The target is a fimbrial biogenesis chaperone from Escherichia coli.

Target sequence: MQLAIRSRIKFFFRPAHLKLTPNDAYLKVTWHQEEGRIKAVNPTPYYITYNKIAVDQNKHLTPVEHGGMIPPFSSTVFALKGRTAPASKVSWVIVNDYGGYQQGESVLE

Starting nanobody, numbered sequentially along its chain: QVQLVESGGGLVQVGGSLRLSCVVSGSVDIMVLIGWYRQAPGKRREMVADILNGGTTDYAGSVKGRFTISRDNAKKTSYLQMNNVKPEDTGVYYCRLIISKSYWGQGTQVTVSS

In silico complex, binder last:
Amino acid sequence: MQLAIRSRIKFFFRPAHLKLTPNDAYLKVTWHQEEGRIKAVNPTPYYITYNKIAVDQNKHLTPVEHGGMIPPFSSTVFALKGRTAPASKVSWVIVNDYGGYQQGESVLE
Amino acid sequence: QVQLVESGGGLVQVGGSLRLSCVVSGSVDIMVLIGWYRQAPGKRREMVADILNGGTTDYAGSVKGRFTISRDNAKKTSYLQMNNVKPEDTGVYYCRLIISKSYWGQGTQVTVSS
């Protein structure tokens, strides 16, 4: 049953005193390798949507089974499509607020 | 500064119970993910359990059904209830808080004896 995502409000009220913008939220996400999966933690008040995610071992990419989004103040677990040795980098592509794609990489703990 | 202090460790007999506590102090608005890791001598530190701000829990397979994680946001505290403990549960238990970065406690020893 996949109805819950469609019923979620895309926008939520941001308090005026927050300095972080949606374009910067992906910079705050932390990434943690676990056996056969990675856990991403979103400490911001914004949804962050990933078009692509992969464990990156010297440009050899092991993608996740299913991309998706990380809700505010929450975490999402992404199962990997294959086995990996411990790695130090995750590569990703986000959908920014302008409907475009932005790619980058982060430390994988 | 953010500090995590674990307590409640000690000696427990096989099949017994023990409750660990982790108190978070310092400037933290939302404890996004708080949890417990453990390390036995000669082994890598491994995740045991964690709990999101909204209450959703995650457990390592080896402790599922025996351990229960909880949190009290008003007290900035996480609890790990360890039931039916086994010799394999022996190790140093670390509290971990993950927000924009990770914070670790100093650890508390749990020793399971027969």

All structures and binding outcomes here are computed predictions, and none comes from an experiment.

Does the D58E variant bind the target more tightly than the starting design does?

No, it is predicted to bind less tightly, so the start remains the running best. The binder's Asp58, in CDR2, forms salt bridges with target Arg37 and Lys39 while lying near the like-charged Glu34. Glutamate keeps the charge, yet the variant cannot be placed reliably, which suggests that the extra length fits poorly.

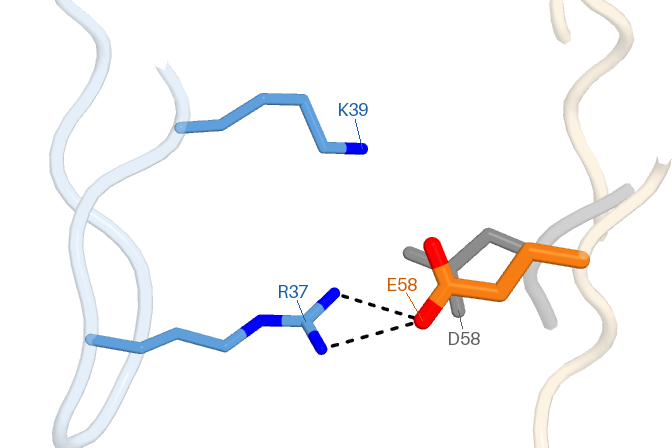
D58E is shown with the old side chain in gray, the new one in orange, and target Arg37 and Lys39 in blue. Each close-up shows one of several predicted models, with close polar atoms joined by dashes; the text follows the consensus of the predictions, so the two can differ.

Does D58Y/R96F leave the binder's affinity intact?

No, predicted affinity drops. The aromatic replacements remove the charges behind the salt bridges of binder Asp58 and of Arg96 in CDR3, which pairs with target Glu109 and hydrogen-bonds to His32. No dependable binding mode emerges, and either loss could be responsible.

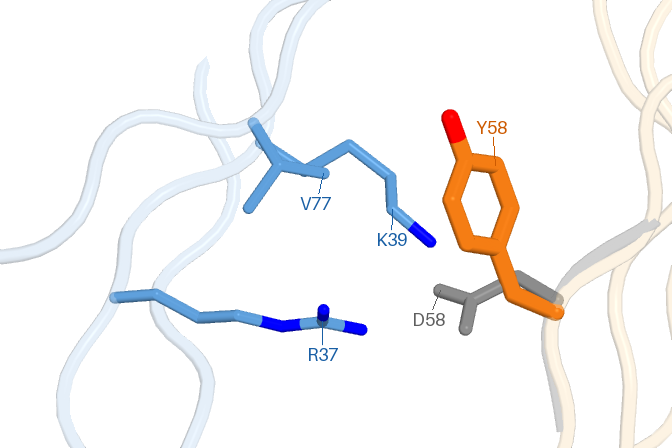
D58Y is overlaid on the earlier pose, beside target Arg37, Lys39 and Val77.

If the S100F/K101T variant were made, would it lose grip on the target?

Yes, its grip is expected to loosen. In the binder's CDR3, Ser100 only grazes target Lys28, Thr30 and Pro43, and Lys101 only grazes Thr30. The variant's placement is uncertain, and such faint contacts do not explain the decline.

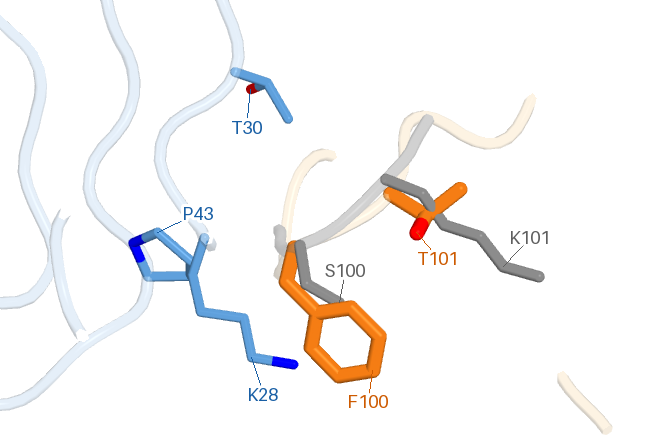
S100F/K101T is overlaid on the earlier pose, near target Lys28, Thr30 and Pro43.

Rank I30D/D50E against the running best: which binds more strongly?

The running best does, as modelled. Binder Ile30, in CDR1, rests against target Phe73, while binder Asp50, in CDR2, forms a salt bridge with target Lys39 close to Glu34. The variant has no clear docking position. A charge facing the phenyl ring could be costly, as could a longer acid near target Glu34.

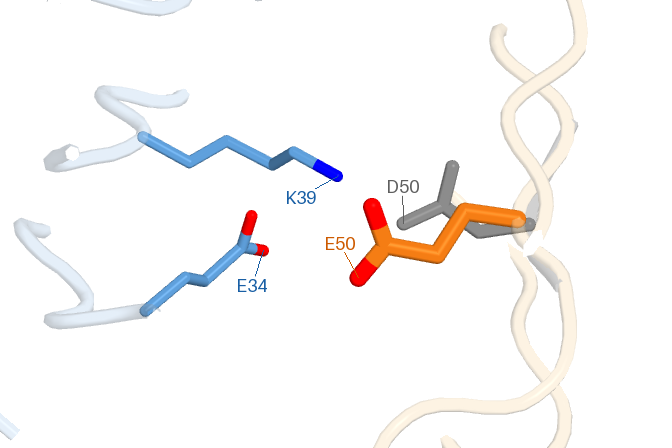
D50E is overlaid on the earlier pose, with target Glu34 and Lys39.

What does I99N do to the binder's affinity for the target?

It raises predicted affinity greatly, and the variant becomes the running best. Position 99, in CDR3, only brushes target Thr30, Val41 and Pro43 with either side chain. Nearby, binder Ser100 now settles against target Pro43, while binder Ser102 loses its hydrogen bond to target Glu109. The asparagine's own contacts do not explain the gain, so it may act through the way the loop sits.

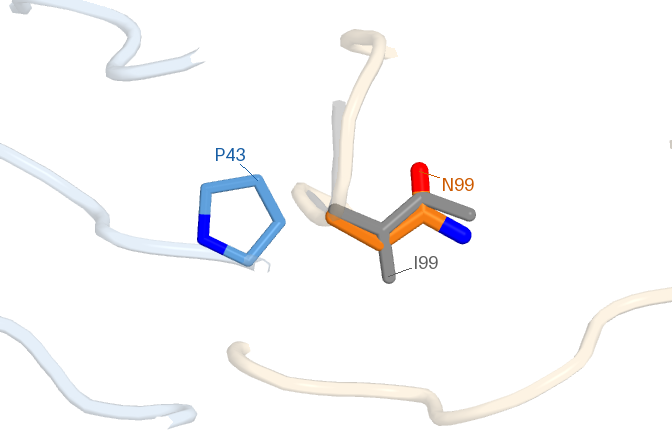
I99N is shown near target Pro43.

Does the D50S/N99V variant bind more tightly than the running best does?

No, it is predicted to bind far less tightly. At binder position 50, the salt bridge with target Lys39 becomes a hydrogen bond. Binder Val99 keeps only a glancing contact with target Pro43 and returns a branched hydrophobic side chain to the place where asparagine helps. Either replacement could account for the loss.

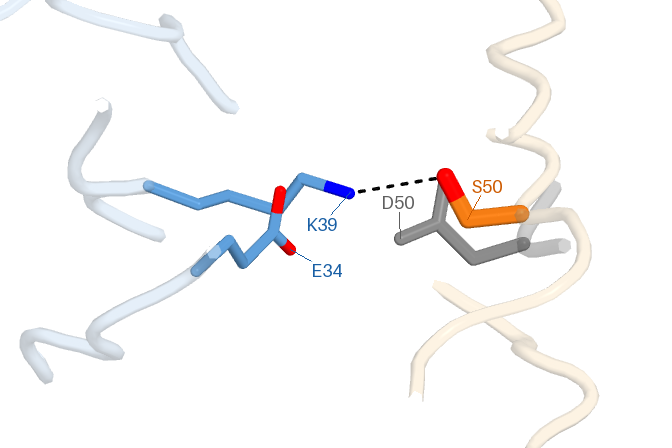
D50S is shown with target Glu34 and Lys39.

Does I30V/V32A leave the binder's affinity intact?

No, computed affinity drops sharply. In the binder's CDR1, Ile30 meets target Phe73, and Val32 nestles among target Val41, Pro43, Phe73 and Ser74. With both trimmed, no trustworthy complex is found, plausibly because the smaller side chains no longer cover this largely hydrophobic patch.

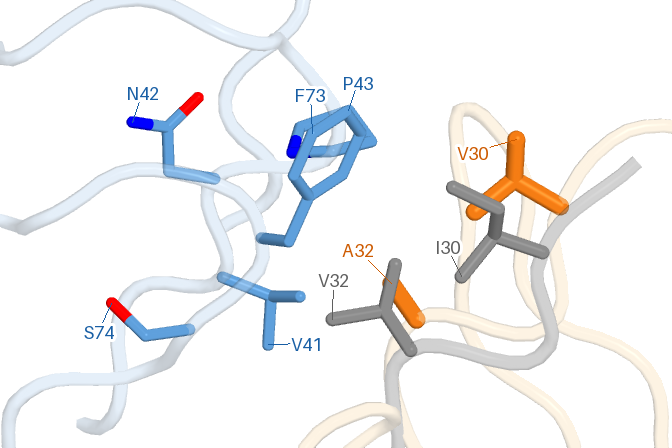
I30V/V32A is shown with target Val41, Asn42, Pro43, Phe73 and Ser74.

If the L52N/K101N variant were made, would it lose grip on the target?

No, its grip is expected to tighten, and both replacements are carried forward. In CDR2, Leu52 simply leans on target Ser74, whereas Asn52 hydrogen-bonds to target Ser74 and Ser75, including the latter's backbone. Binder Leu33 also gains contact with target Lys39 and Val41, and binder Asn53 gains a hydrogen bond to the backbone of target Phe73. In exchange, binder Val32, Arg44 and Arg96 lose their respective contacts with target Pro43, Pro86 and His32.

Binder position 101 has no lasting contact before or after. An amide matched to the target's serines is therefore the likelier cause, although this step does not isolate it.

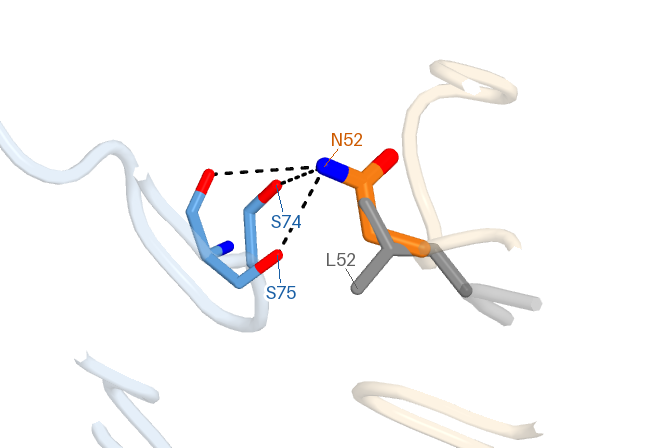
L52N is shown beside target Ser74 and Ser75.

Rank I30Y/D58E against the running best: which binds more strongly?

The running best does, by a wide predicted margin. Binder Tyr30 still lies against target Phe73. Binder Glu58 keeps the salt bridge to target Arg37 and reaches Val77, but loses Lys39. Since D58E is also unfavorable alone, it probably contributes, though the bulkier tyrosine may too.

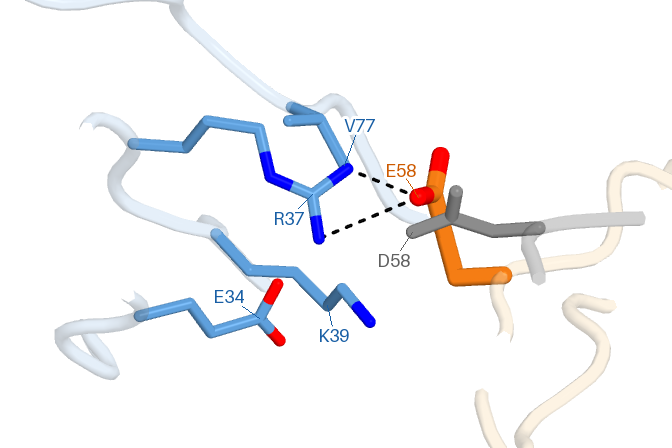
D58E is shown among target Glu34, Arg37, Lys39 and Val77.

What does L33K/N53R do to the binder's affinity?

It lowers modelled affinity greatly. Binder Leu33, in CDR1, sits against target Lys39 and Val41, and binder Asn53, in CDR2, bonds to the backbone of target Phe73. The variant cannot be positioned with confidence. Lysine may be repelled by target Lys39, and arginine may be too long to keep the backbone bond.

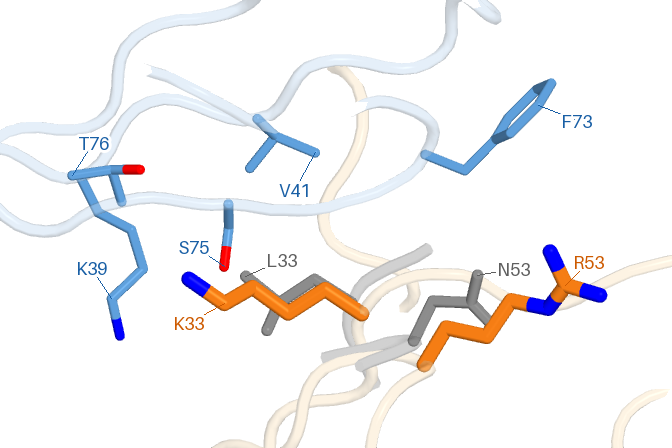
L33K/N53R is overlaid on the earlier pose, with target Lys39, Val41, Phe73, Ser75 and Thr76.

Does the L33M/N99F variant bind more tightly than the running best does?

No, far less tightly, according to the prediction. Methionine replaces the binder leucine that meets target Lys39 and Val41, and a large ring replaces binder Asn99, which just skims target Pro43. No reliable arrangement results. Losing the helpful asparagine is a plausible cause, but methionine cannot be cleared.

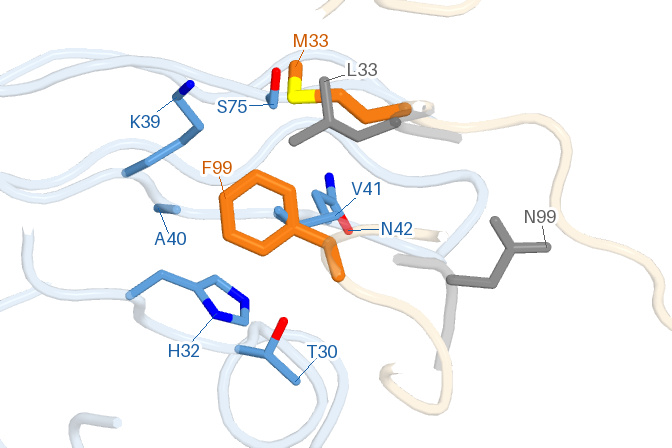
L33M/N99F is overlaid on the earlier pose, with target residues including Thr30, His32, Lys39 and Val41.

Does I30F/D50Y leave the binder's affinity intact?

No, predicted affinity falls steeply. Phenylalanine adds bulk where binder Ile30 meets target Phe73, and tyrosine removes the charge that pairs binder Asp50 with target Lys39. The new contacts are uncertain, so crowding and the lost salt bridge both remain possible reasons.

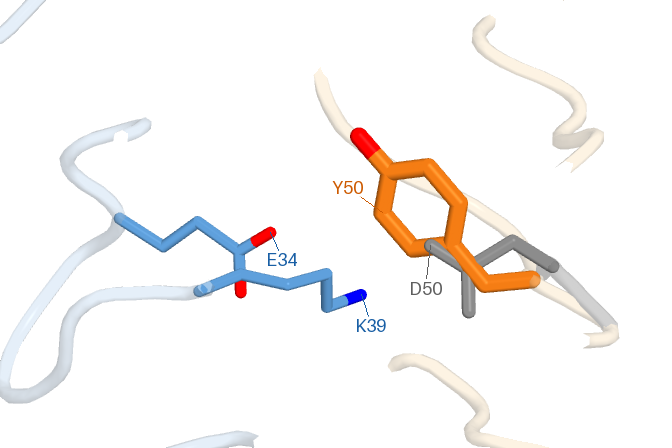
D50Y is overlaid on the earlier pose, next to target Glu34 and Lys39.

If the D50S/D58Y variant were made, would it lose grip on the target?

Yes, its grip is expected to loosen greatly. Binder Asp50 and Asp58 both pair with target Lys39, and the latter also pairs with target Arg37. Without them the variant finds no convincing fit, perhaps because this basic patch loses its acidic partners or because tyrosine is too large.

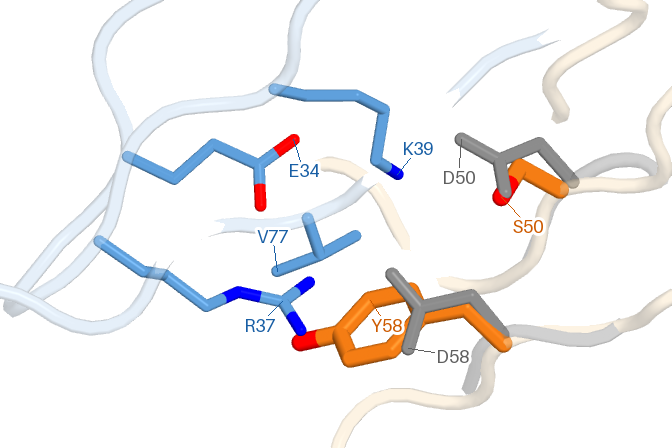
D50S/D58Y is overlaid on the earlier pose, with target Glu34, Arg37, Lys39 and Val77.

Rank N53D against the running best: which binds more strongly?

The running best is predicted to be stronger. Binder Asn53 hydrogen-bonds to the backbone of target Phe73, which Asp53 hardly reaches. Binder Asn52 also loses its bond to the backbone of target Ser75, and binder Leu33 loses contact with target Lys39. Aspartate has nearly the same shape as asparagine, so the missing hydrogen-bond donor or the added charge is the likely problem.

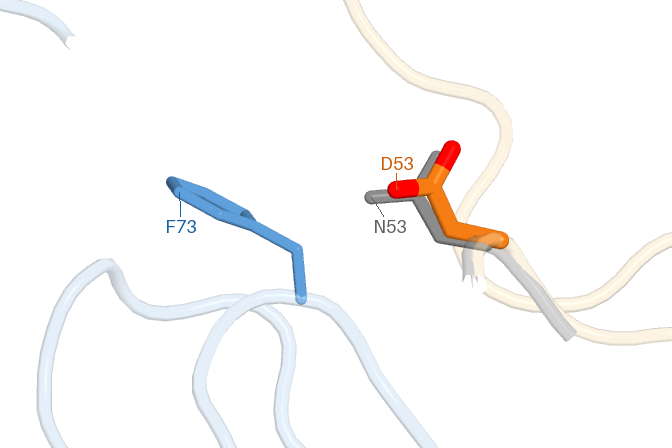
N53D is shown beside target Phe73.

What does G54S/D58S do to the binder's affinity?

It raises computed affinity, and both CDR2 replacements join the running best. Binder Gly54 scarcely meets target Ser74, but Ser54 hydrogen-bonds to it. Binder Ser58 trades the aspartate's salt bridges for a hydrogen bond to target Lys39 and removes a negative charge near target Glu34. Binder Leu33 loses its contact with target Lys39.

The gain could come from the new bond, reduced repulsion or both. At least alongside Ser54, the binder does not appear to need a charge at position 58, so the earlier trouble with glutamate and tyrosine may reflect their size.

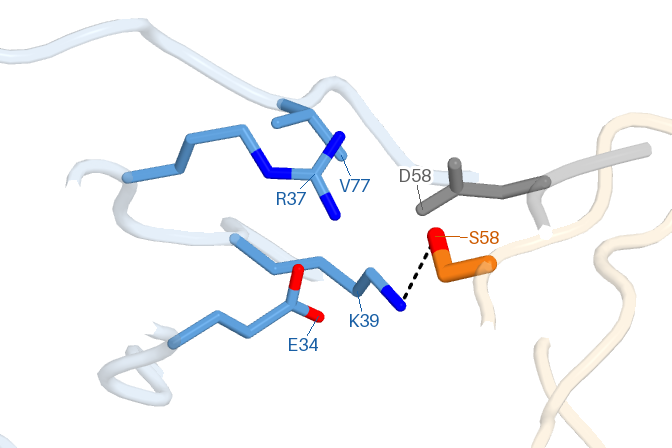
D58S is shown among target Glu34, Arg37, Lys39 and Val77.

Does the V32Y/N99S variant bind more tightly than the running best does?

No, it is modelled as binding far less tightly. Binder Val32 fits against target Val41, Phe73 and Ser74, where tyrosine may lack room. Serine, though polar, may also fail to reproduce the effect of binder Asn99 near target Pro43. The complex is too uncertain to distinguish these explanations.

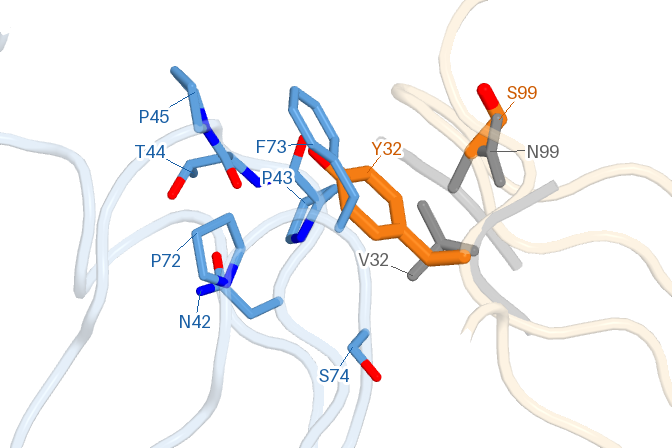
V32Y/N99S is overlaid on the earlier pose, with target residues including Pro43, Phe73 and Ser74.

Does L33R leave the binder's affinity intact?

No, predicted affinity drops sharply. Binder Leu33 makes a hydrophobic contact with target Val41, and arginine alone is enough to leave the binding mode unresolved. A long, positive side chain probably suits neither that valine nor the nearby target Lys39, in keeping with the earlier step containing L33K.

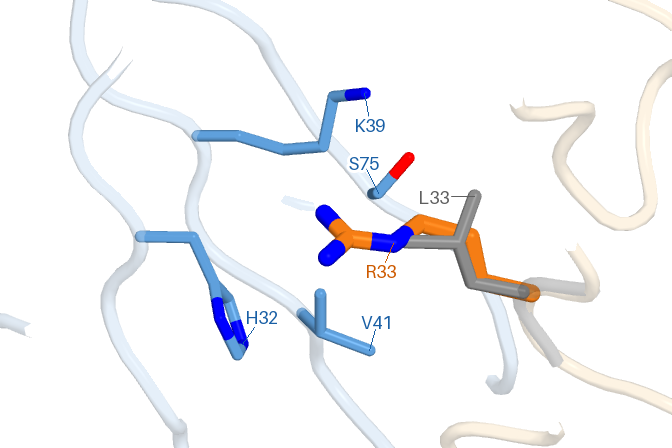
L33R is overlaid on the earlier pose, with target His32, Lys39, Val41 and Ser75.

If the L33N/I98V variant were made, would it lose grip on the target?

Yes, a much looser grip is predicted. Binder Asn33 still touches target Val41 and adds a hydrogen bond to Ser75, while binder Val98, in CDR3, meets target His32 and Val41 just as Ile98 does. These contacts do not explain the loss, although burying an amide or shortening a hydrophobic side chain could carry a cost.

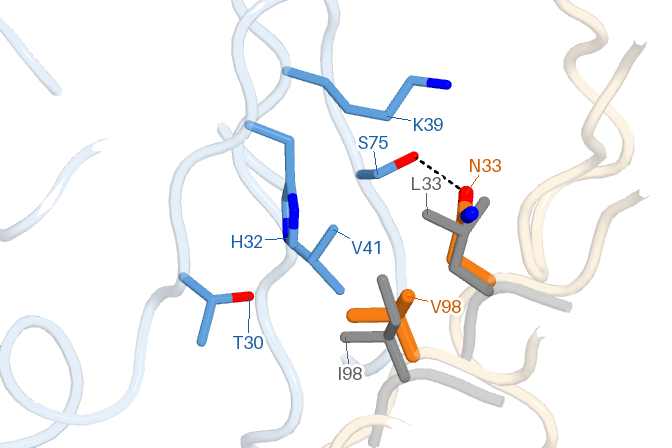
L33N/I98V is shown with target Thr30, His32, Lys39, Val41 and Ser75.

The best design overall carries L52N/G54S/D58S/I99N/K101N. It is predicted to bind far more strongly than the start, and its interface is modelled with confidence.

Final sequence: QVQLVESGGGLVQVGGSLRLSCVVSGSVDIMVLIGWYRQAPGKRREMVADINNSGTTSYAGSVKGRFTISRDNAKKTSYLQMNNVKPEDTGVYYCRLINSNSYWGQGTQVTVSS

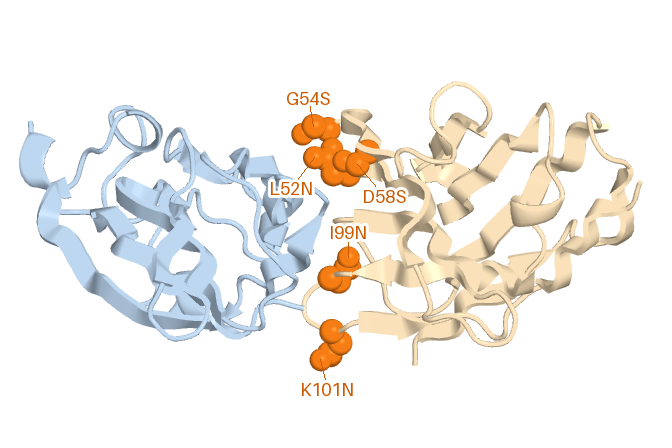
The final complex shows the target in pale blue and the binder in pale orange, with side chains that differ from the start as orange spheres.

For this target, the predictions favor medium-sized aliphatic side chains over the patch formed by its His32, Val41 and Phe73, supplied by binder Ile30, Val32, Leu33 and Ile98. Along target Phe73 to Ser75, they favor small, neutral hydrogen-bonding residues, namely binder Asn52, Asn53 and Ser54. Target Lys39 is best met by binder Asp50 together with a short polar residue at 58, and target Glu109 keeps binder Arg96 as its partner. Asparagine is strongly preferred to isoleucine at binder position 99, despite making little direct contact.

The clearest things to avoid in the binder, each predicted from a single replacement, are arginine at 33, aspartate at 53 and glutamate at 58. Paired replacements argue more tentatively against shrinking the aliphatic residues, replacing Asp50, or putting aromatic rings at positions 30, 32, 50, 58, 96, 99 and 100.